Designing an antibody Fv against the acid stress protein IbaG

Target, IbaG from Enterobacterales: MENHEIQTVLMNALSLQEAHVSGDGSHFQVIAVGEVFDGMSRVKKQQAVYGPLAEYIADNRIHALSIKAYTPQEWARDRKLNGF

Starting Fv: VH: EVQLQESGPSLVKPSQTLSLTCSVTGDSVSLNRLSWIRKFPGNKLEYMGYIDLDGSIAYHPSLKSRISITRDTSKNQHYLQLSSVTTEDTATYYCANDHTGYWGEGTLVTVSA VL: DIVLTQSPATLSVTPGDSVSLSCRASQSVGLALHWYQQKSHESPRLLIKYSFIQASGIPSRFSGSGSGTDFTLSINSVETEDFGMYFCQQSLKSPFTFGGGTKLEIK

Binder residues carry H: or L: for the heavy or light chain, numbered sequentially along each; target residues have no prefix. The heavy chain meets a helical face bearing T8, V9, N12 and A13, and a polar cluster of E55, Y56 and R61. The light chain mainly covers a neighboring patch running from M40 to P52. All structures and effects here come from computation, not experiment. Each mutant is built on the current lead, initially the starting Fv, and compared with it.

Mutant 1. Where H:R33A+L:I53F is introduced, predicted affinity falls sharply. H:R33 in CDR-H1 forms a salt bridge with E55 and a hydrogen bond to Y56, both impossible for alanine. L:I53 in CDR-L2 rests on A48, where phenylalanine may be too bulky. The mutant has no reliable pose, so either replacement could be responsible.

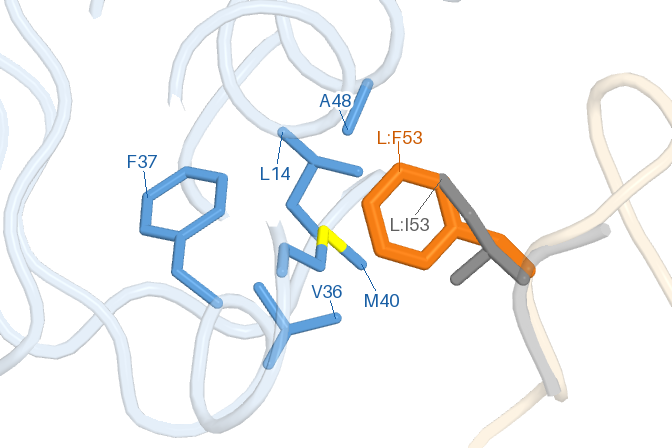
L:I53F near L14, V36, F37, M40 and A48, overlaid on the lead's pose, with the old side chain gray, the new one orange and target residues blue. These views use one predicted model apiece and draw its polar contacts as dashes; some don't hold up in repeat predictions, and the text doesn't count them.

Mutant 2. Our calculations indicate that H:S56T+L:S94T favors complex formation. In CDR-H2, threonine keeps the serine's hydrogen bond to R61 and also packs against that residue, plausibly through its extra methyl group. L:T94 in CDR-L3 grazes E55, where serine had no lasting contact. Either may help, and both enter the current lead.

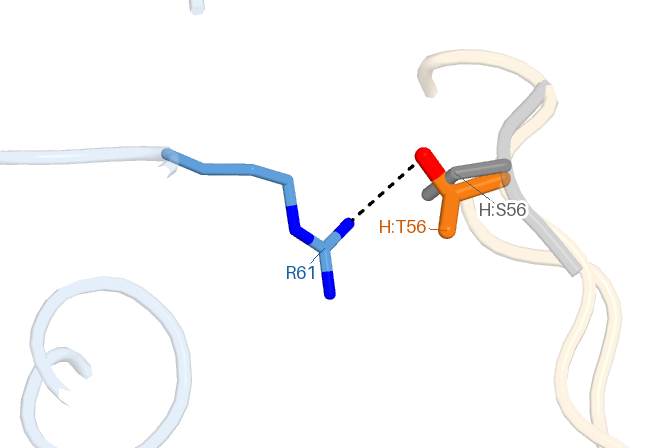
H:S56T beside R61.

Mutant 3. H:L31R+L:F52E yields a binder predicted to grip far less firmly than the current lead. H:L31 in CDR-H1 makes a backbone hydrogen bond to N12, while L:F52 in CDR-L2 lies against M40, K44 and A48. No dependable pose emerges. Glutamate might seem a partner for K44, but it probably suits this largely nonpolar contact poorly.

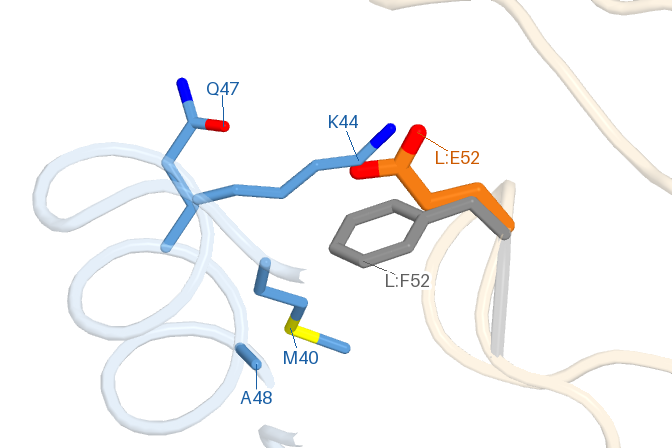
L:F52E overlaid on the lead's pose, with M40, K44, Q47 and A48.

Mutant 4. H:T100Y+L:L92M makes predicted binding weaker. In CDR-H3, tyrosine packs against and hydrogen-bonds to N12, which threonine only brushed, but the backbone bond from H:L31 to N12 disappears. In CDR-L3, methionine trades leucine's packing on A54 for glancing contact with A54 and E55. The losses apparently outweigh the gain.

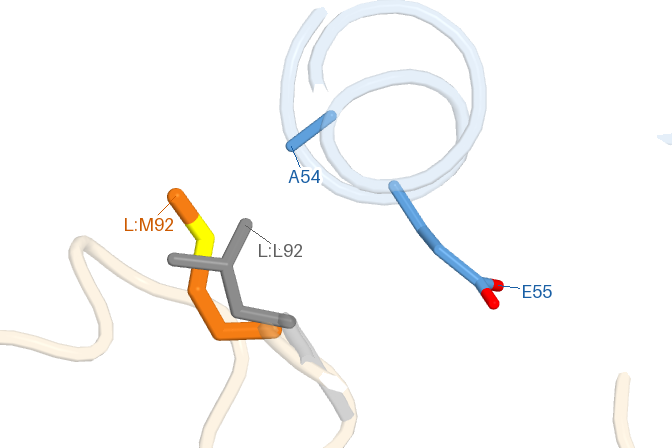
L:L92M beside A54 and E55.

Mutant 5. In the H:H99Y+L:Q54R mutant, the modelled hold on the target is stronger. In the current lead, H:H99 of CDR-H3 packs on V9 and A13 and hydrogen-bonds to Y56; tyrosine does the same and also reaches N12. Elsewhere, H:L31 gains contact with T8 and L:F52 with Q47. L:R54, like the glutamine before it, makes no steady contact, so the larger ring is the likelier cause. Both replacements carry forward.

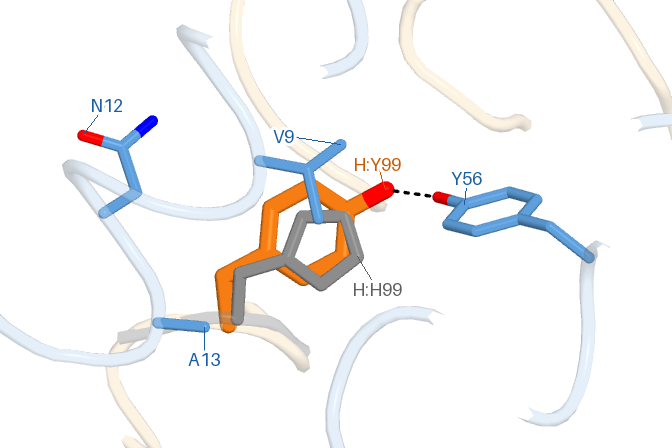
H:H99Y among V9, N12, A13 and Y56.

Mutant 6. The H:Y50N+H:Y99F+L:F96H mutant is expected to bind better. H:N50 gives up tyrosine's packing on E55 and its hydrogen bonds to E55 and R61. L:H96 in CDR-L3 keeps phenylalanine's packing on E55 and adds a hydrogen bond, perhaps compensating. H:F99 loses the bond to Y56 but still covers V9, N12 and A13, suggesting that the ring matters more than the hydroxyl. All three join the current lead, their separate contributions unresolved.

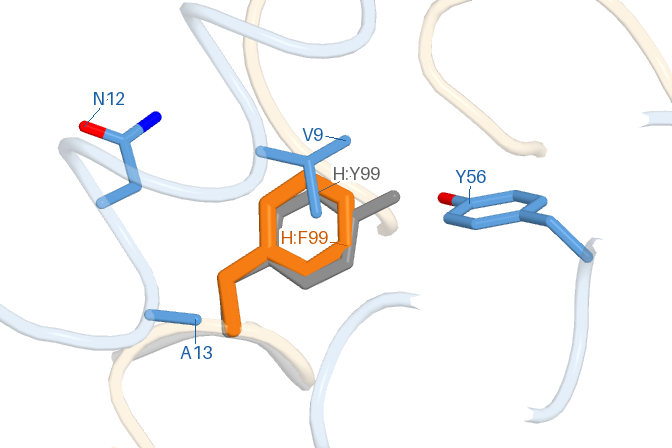
H:Y99F with V9, N12, A13 and Y56.

Mutant 7. With H:L53M+H:T100P+L:L31W in place, computed affinity drops steeply. H:L53 in CDR-H2 spans E5, T8 and V9, whereas methionine reaches only T8. Proline loses threonine's light touch on N12, and H:L31 and H:N32 lose their hold on this helix. In CDR-L1, tryptophan keeps leucine's contact with Q47 and adds the target's Y50, which seemingly cannot offset the heavy chain's losses.

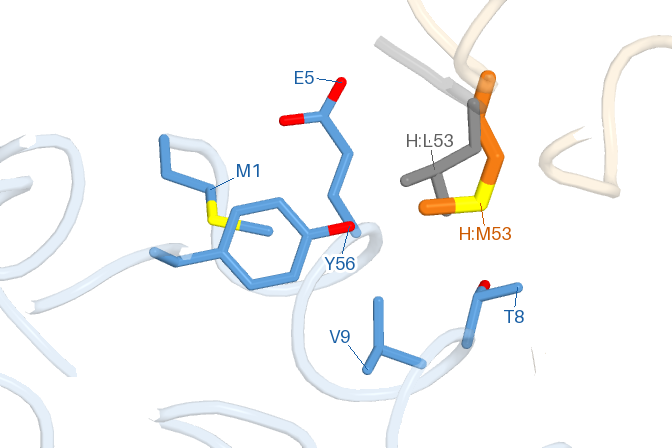
H:L53M near M1, E5, T8, V9 and Y56.

Mutant 8. Our calculations indicate that H:F99L+L:L31R strongly disfavors complex formation, and they settle on no clear pose. Leucine may cover V9, N12 and A13 less well than a flat ring does. Arginine, meanwhile, puts a charge where L:L31 packs against Q47, so the cause remains open.

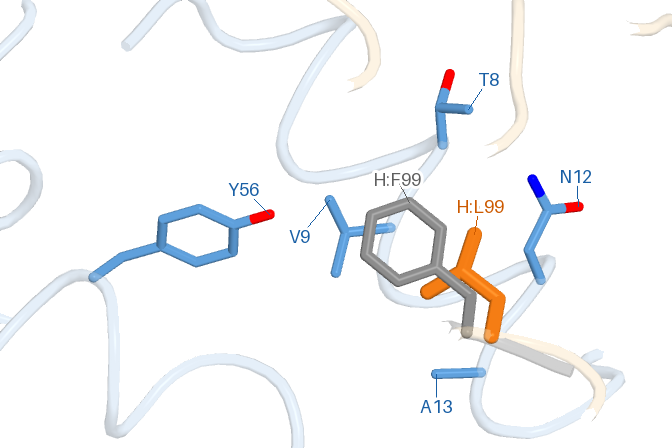
H:F99L overlaid on the lead's pose, with T8, V9, N12, A13 and Y56.

Mutant 9. L:F52M+L:I53E gives a binder expected to grip much less firmly, with no trustworthy pose. L:F52 spans M40, K44, Q47 and A48, and L:I53 also leans on A48. Exchanging the rigid ring for a flexible chain while placing a carboxylate beside alanine probably spoils this hydrophobic packing.

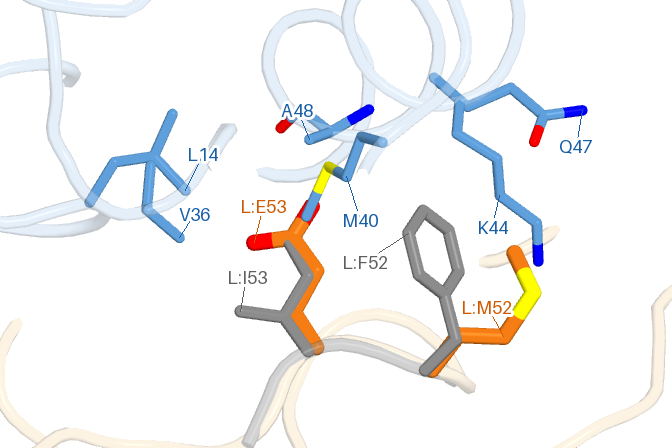
L:F52M+L:I53E overlaid on the lead's pose, with L14, V36, M40, K44, Q47 and A48.

Mutant 10. H:N32Q+H:T56S makes little difference to predicted binding. In CDR-H1, the longer glutamine loses asparagine's hydrogen bond to N12; H:L31 also lets go of T8 and N12, and H:F99 of A13. Serine hydrogen-bonds to R61, against which threonine now only packs. The contacts do not readily explain why so many losses cost so little. The current lead stays.

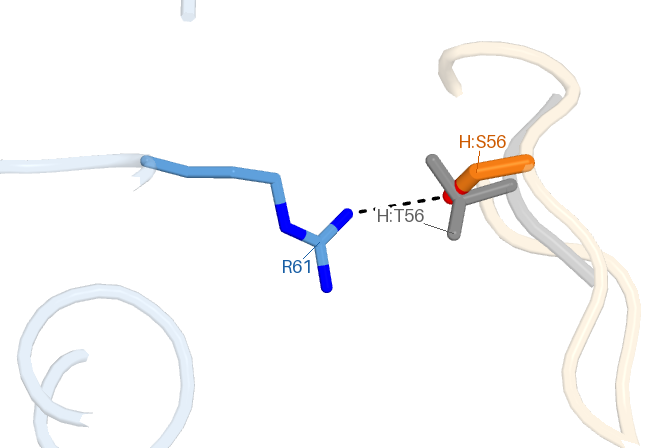
H:T56S beside R61.

Mutant 11. In the H:L53F+L:L92K mutant, the computed hold is much weaker. Phenylalanine keeps E5 and V9 and reaches M1 and Y56, but leaves T8. H:T100 gains packing on N12, while lysine abandons the contact L:L92 made with A54. Losing T8 or A54 may matter, though the contacts hardly account for so large a decline.

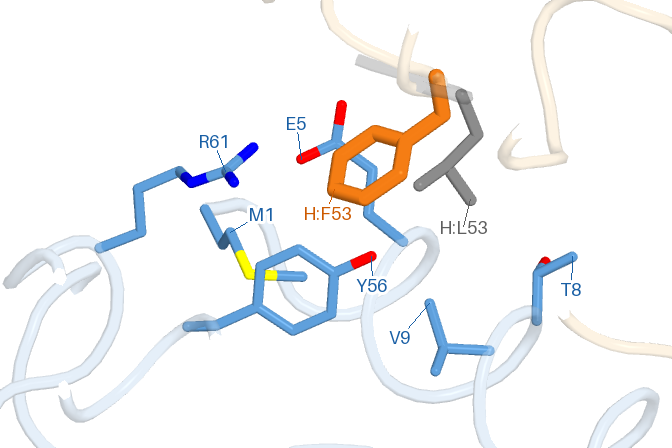
H:L53F among M1, E5, T8, V9, Y56 and R61.

Mutant 12. The H:N32K+H:D54Y mutant is predicted to bind far worse. Lysine merely skims N12, and the hydrogen bonds to it from both H:N32 and H:L31 are gone. In CDR-H2, tyrosine packs on E5 and removes a like-charge pairing there, but sacrifices the salt bridge from H:D54 to R61; H:D52 also loses its bond to Y56. Since mutant 10 tolerates losing the N12 bonds, the damage around R61 and Y56 is the likelier explanation.

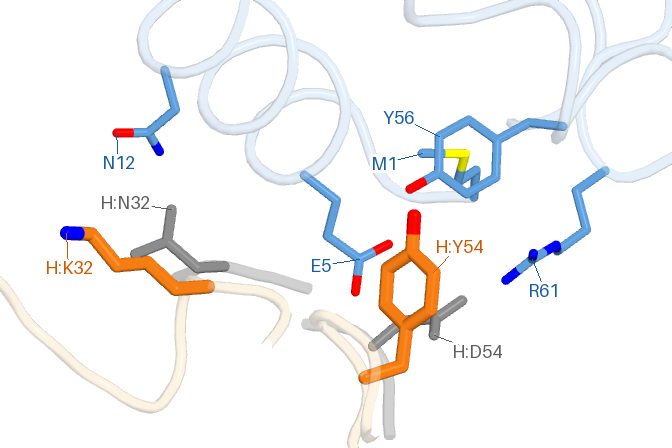
H:D54Y+H:N32K with M1, E5, N12, Y56 and R61.

Mutant 13. Where H:R33W+L:K49Y+L:T94H is introduced, modelled affinity plunges and the pose becomes uncertain. Tryptophan cannot reproduce arginine's salt bridge with E55. The framework residue L:K49 hydrogen-bonds to the backbone of A13, which tyrosine may be unable to do, and histidine adds bulk where L:T94 grazes E55. Any of the three could contribute.

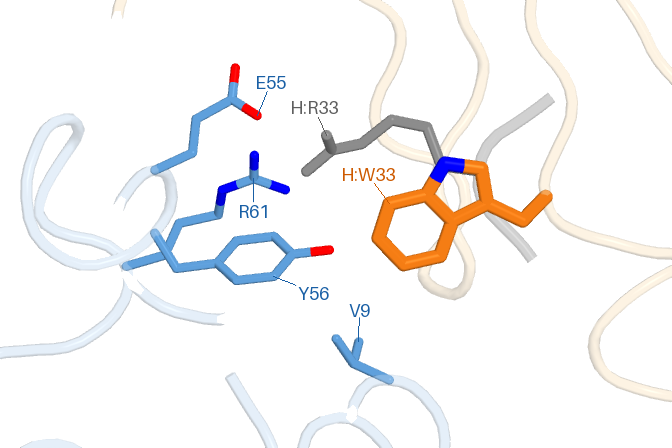
H:R33W overlaid on the lead's pose, with V9, E55, Y56 and R61.

Mutant 14. By our calculations, H:D52E+L:Y50R heavily disfavors complex formation, leaving no convincing pose. H:D52 in CDR-H2 packs against and hydrogen-bonds to Y56 while forming a salt bridge with R61; glutamate keeps the charge but may overshoot. Arginine removes the CDR-L2 ring that lies on G51 and P52, a surface with no charge to complement it.

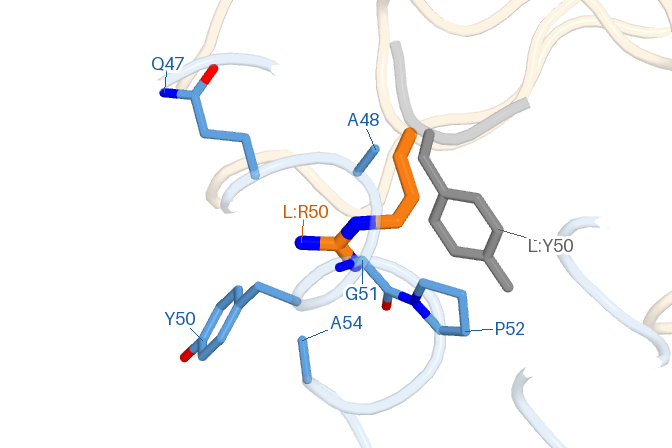
L:Y50R overlaid on the lead's pose, with the target's Q47, A48, Y50, G51, P52 and A54.

Mutant 15. H:D52M+L:L92Q yields a binder predicted to grip far more loosely, again without a reliable pose. Methionine lacks the carboxylate that engages Y56 and R61, and glutamine puts a polar group where leucine meets A54. With mutant 14, this suggests that H:D52 matters for both length and charge, although neither mutant changes it alone.

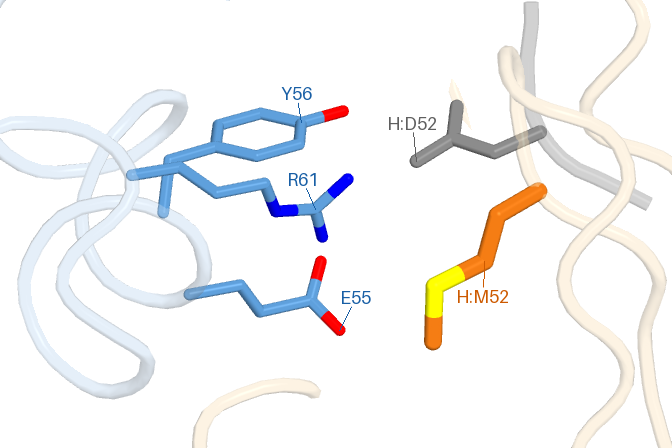
H:D52M near E55, Y56 and R61.

Mutant 16. H:L31M+H:R33Y weakens predicted binding. Neither new residue makes steady contact, so leucine's links to T8 and N12 vanish along with arginine's to E55 and Y56. H:N32 also releases N12, although H:T100 now packs on it. Removing arginine eliminates a like-charge pairing with R61, but that relief seems too small to repay the losses.

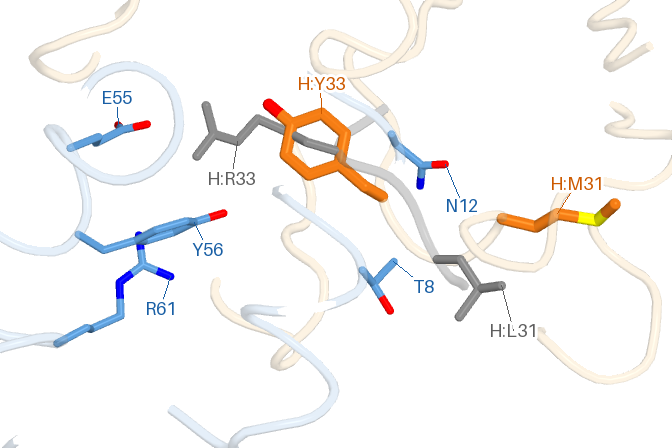
H:R33Y+H:L31M with T8, N12, E55, Y56 and R61.

The best design is mutant 6, which differs from the start by H:Y50N+H:S56T+H:H99F+L:Q54R+L:S94T+L:F96H. It has a confidently modelled interface and is predicted to bind far better than the starting Fv.

Final Fv: VH: EVQLQESGPSLVKPSQTLSLTCSVTGDSVSLNRLSWIRKFPGNKLEYMGNIDLDGTIAYHPSLKSRISITRDTSKNQHYLQLSSVTTEDTATYYCANDFTGYWGEGTLVTVSA VL: DIVLTQSPATLSVTPGDSVSLSCRASQSVGLALHWYQQKSHESPRLLIKYSFIRASGIPSRFSGSGSGTDFTLSINSVETEDFGMYFCQQSLKTPHTFGGGTKLEIK

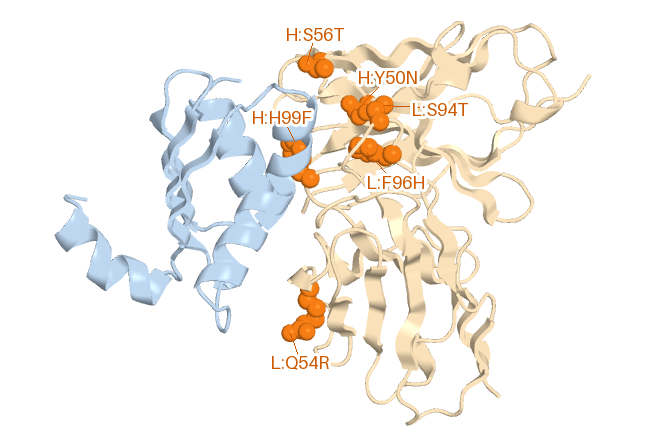
The final complex, with the target pale blue, the binder pale orange and side chains that differ from the start as orange spheres.

Because every mutant combines replacements, the preferences at individual positions are inferences. At E55, Y56 and R61, the predictions favor matched charges and hydrogen bonds: arginine at H:33 and histidine at L:96 facing E55, and short aspartates at H:52 and H:54 facing R61, with threonine or serine at H:56. The like charges nearby, H:R33 with R61 and H:D54 with E5, appear tolerable.

On the helix from E5 to A13, the predictions favor phenylalanine or tyrosine at H:99 and leucine at H:53 and H:31. L:K49 and H:N32 supply hydrogen bonds to A13 and N12, although those to N12 can be lost at little apparent cost. From M40 to A54, the favored partners are rings at L:50 and L:52 and branched hydrophobic side chains at L:31, L:53 and L:92.

The predictions argue against putting charges on these nonpolar contacts, removing the salt bridges to E55 and R61, or lengthening H:D52. They also discourage adding bulk just to reach more of the target when an established contact is lost in exchange.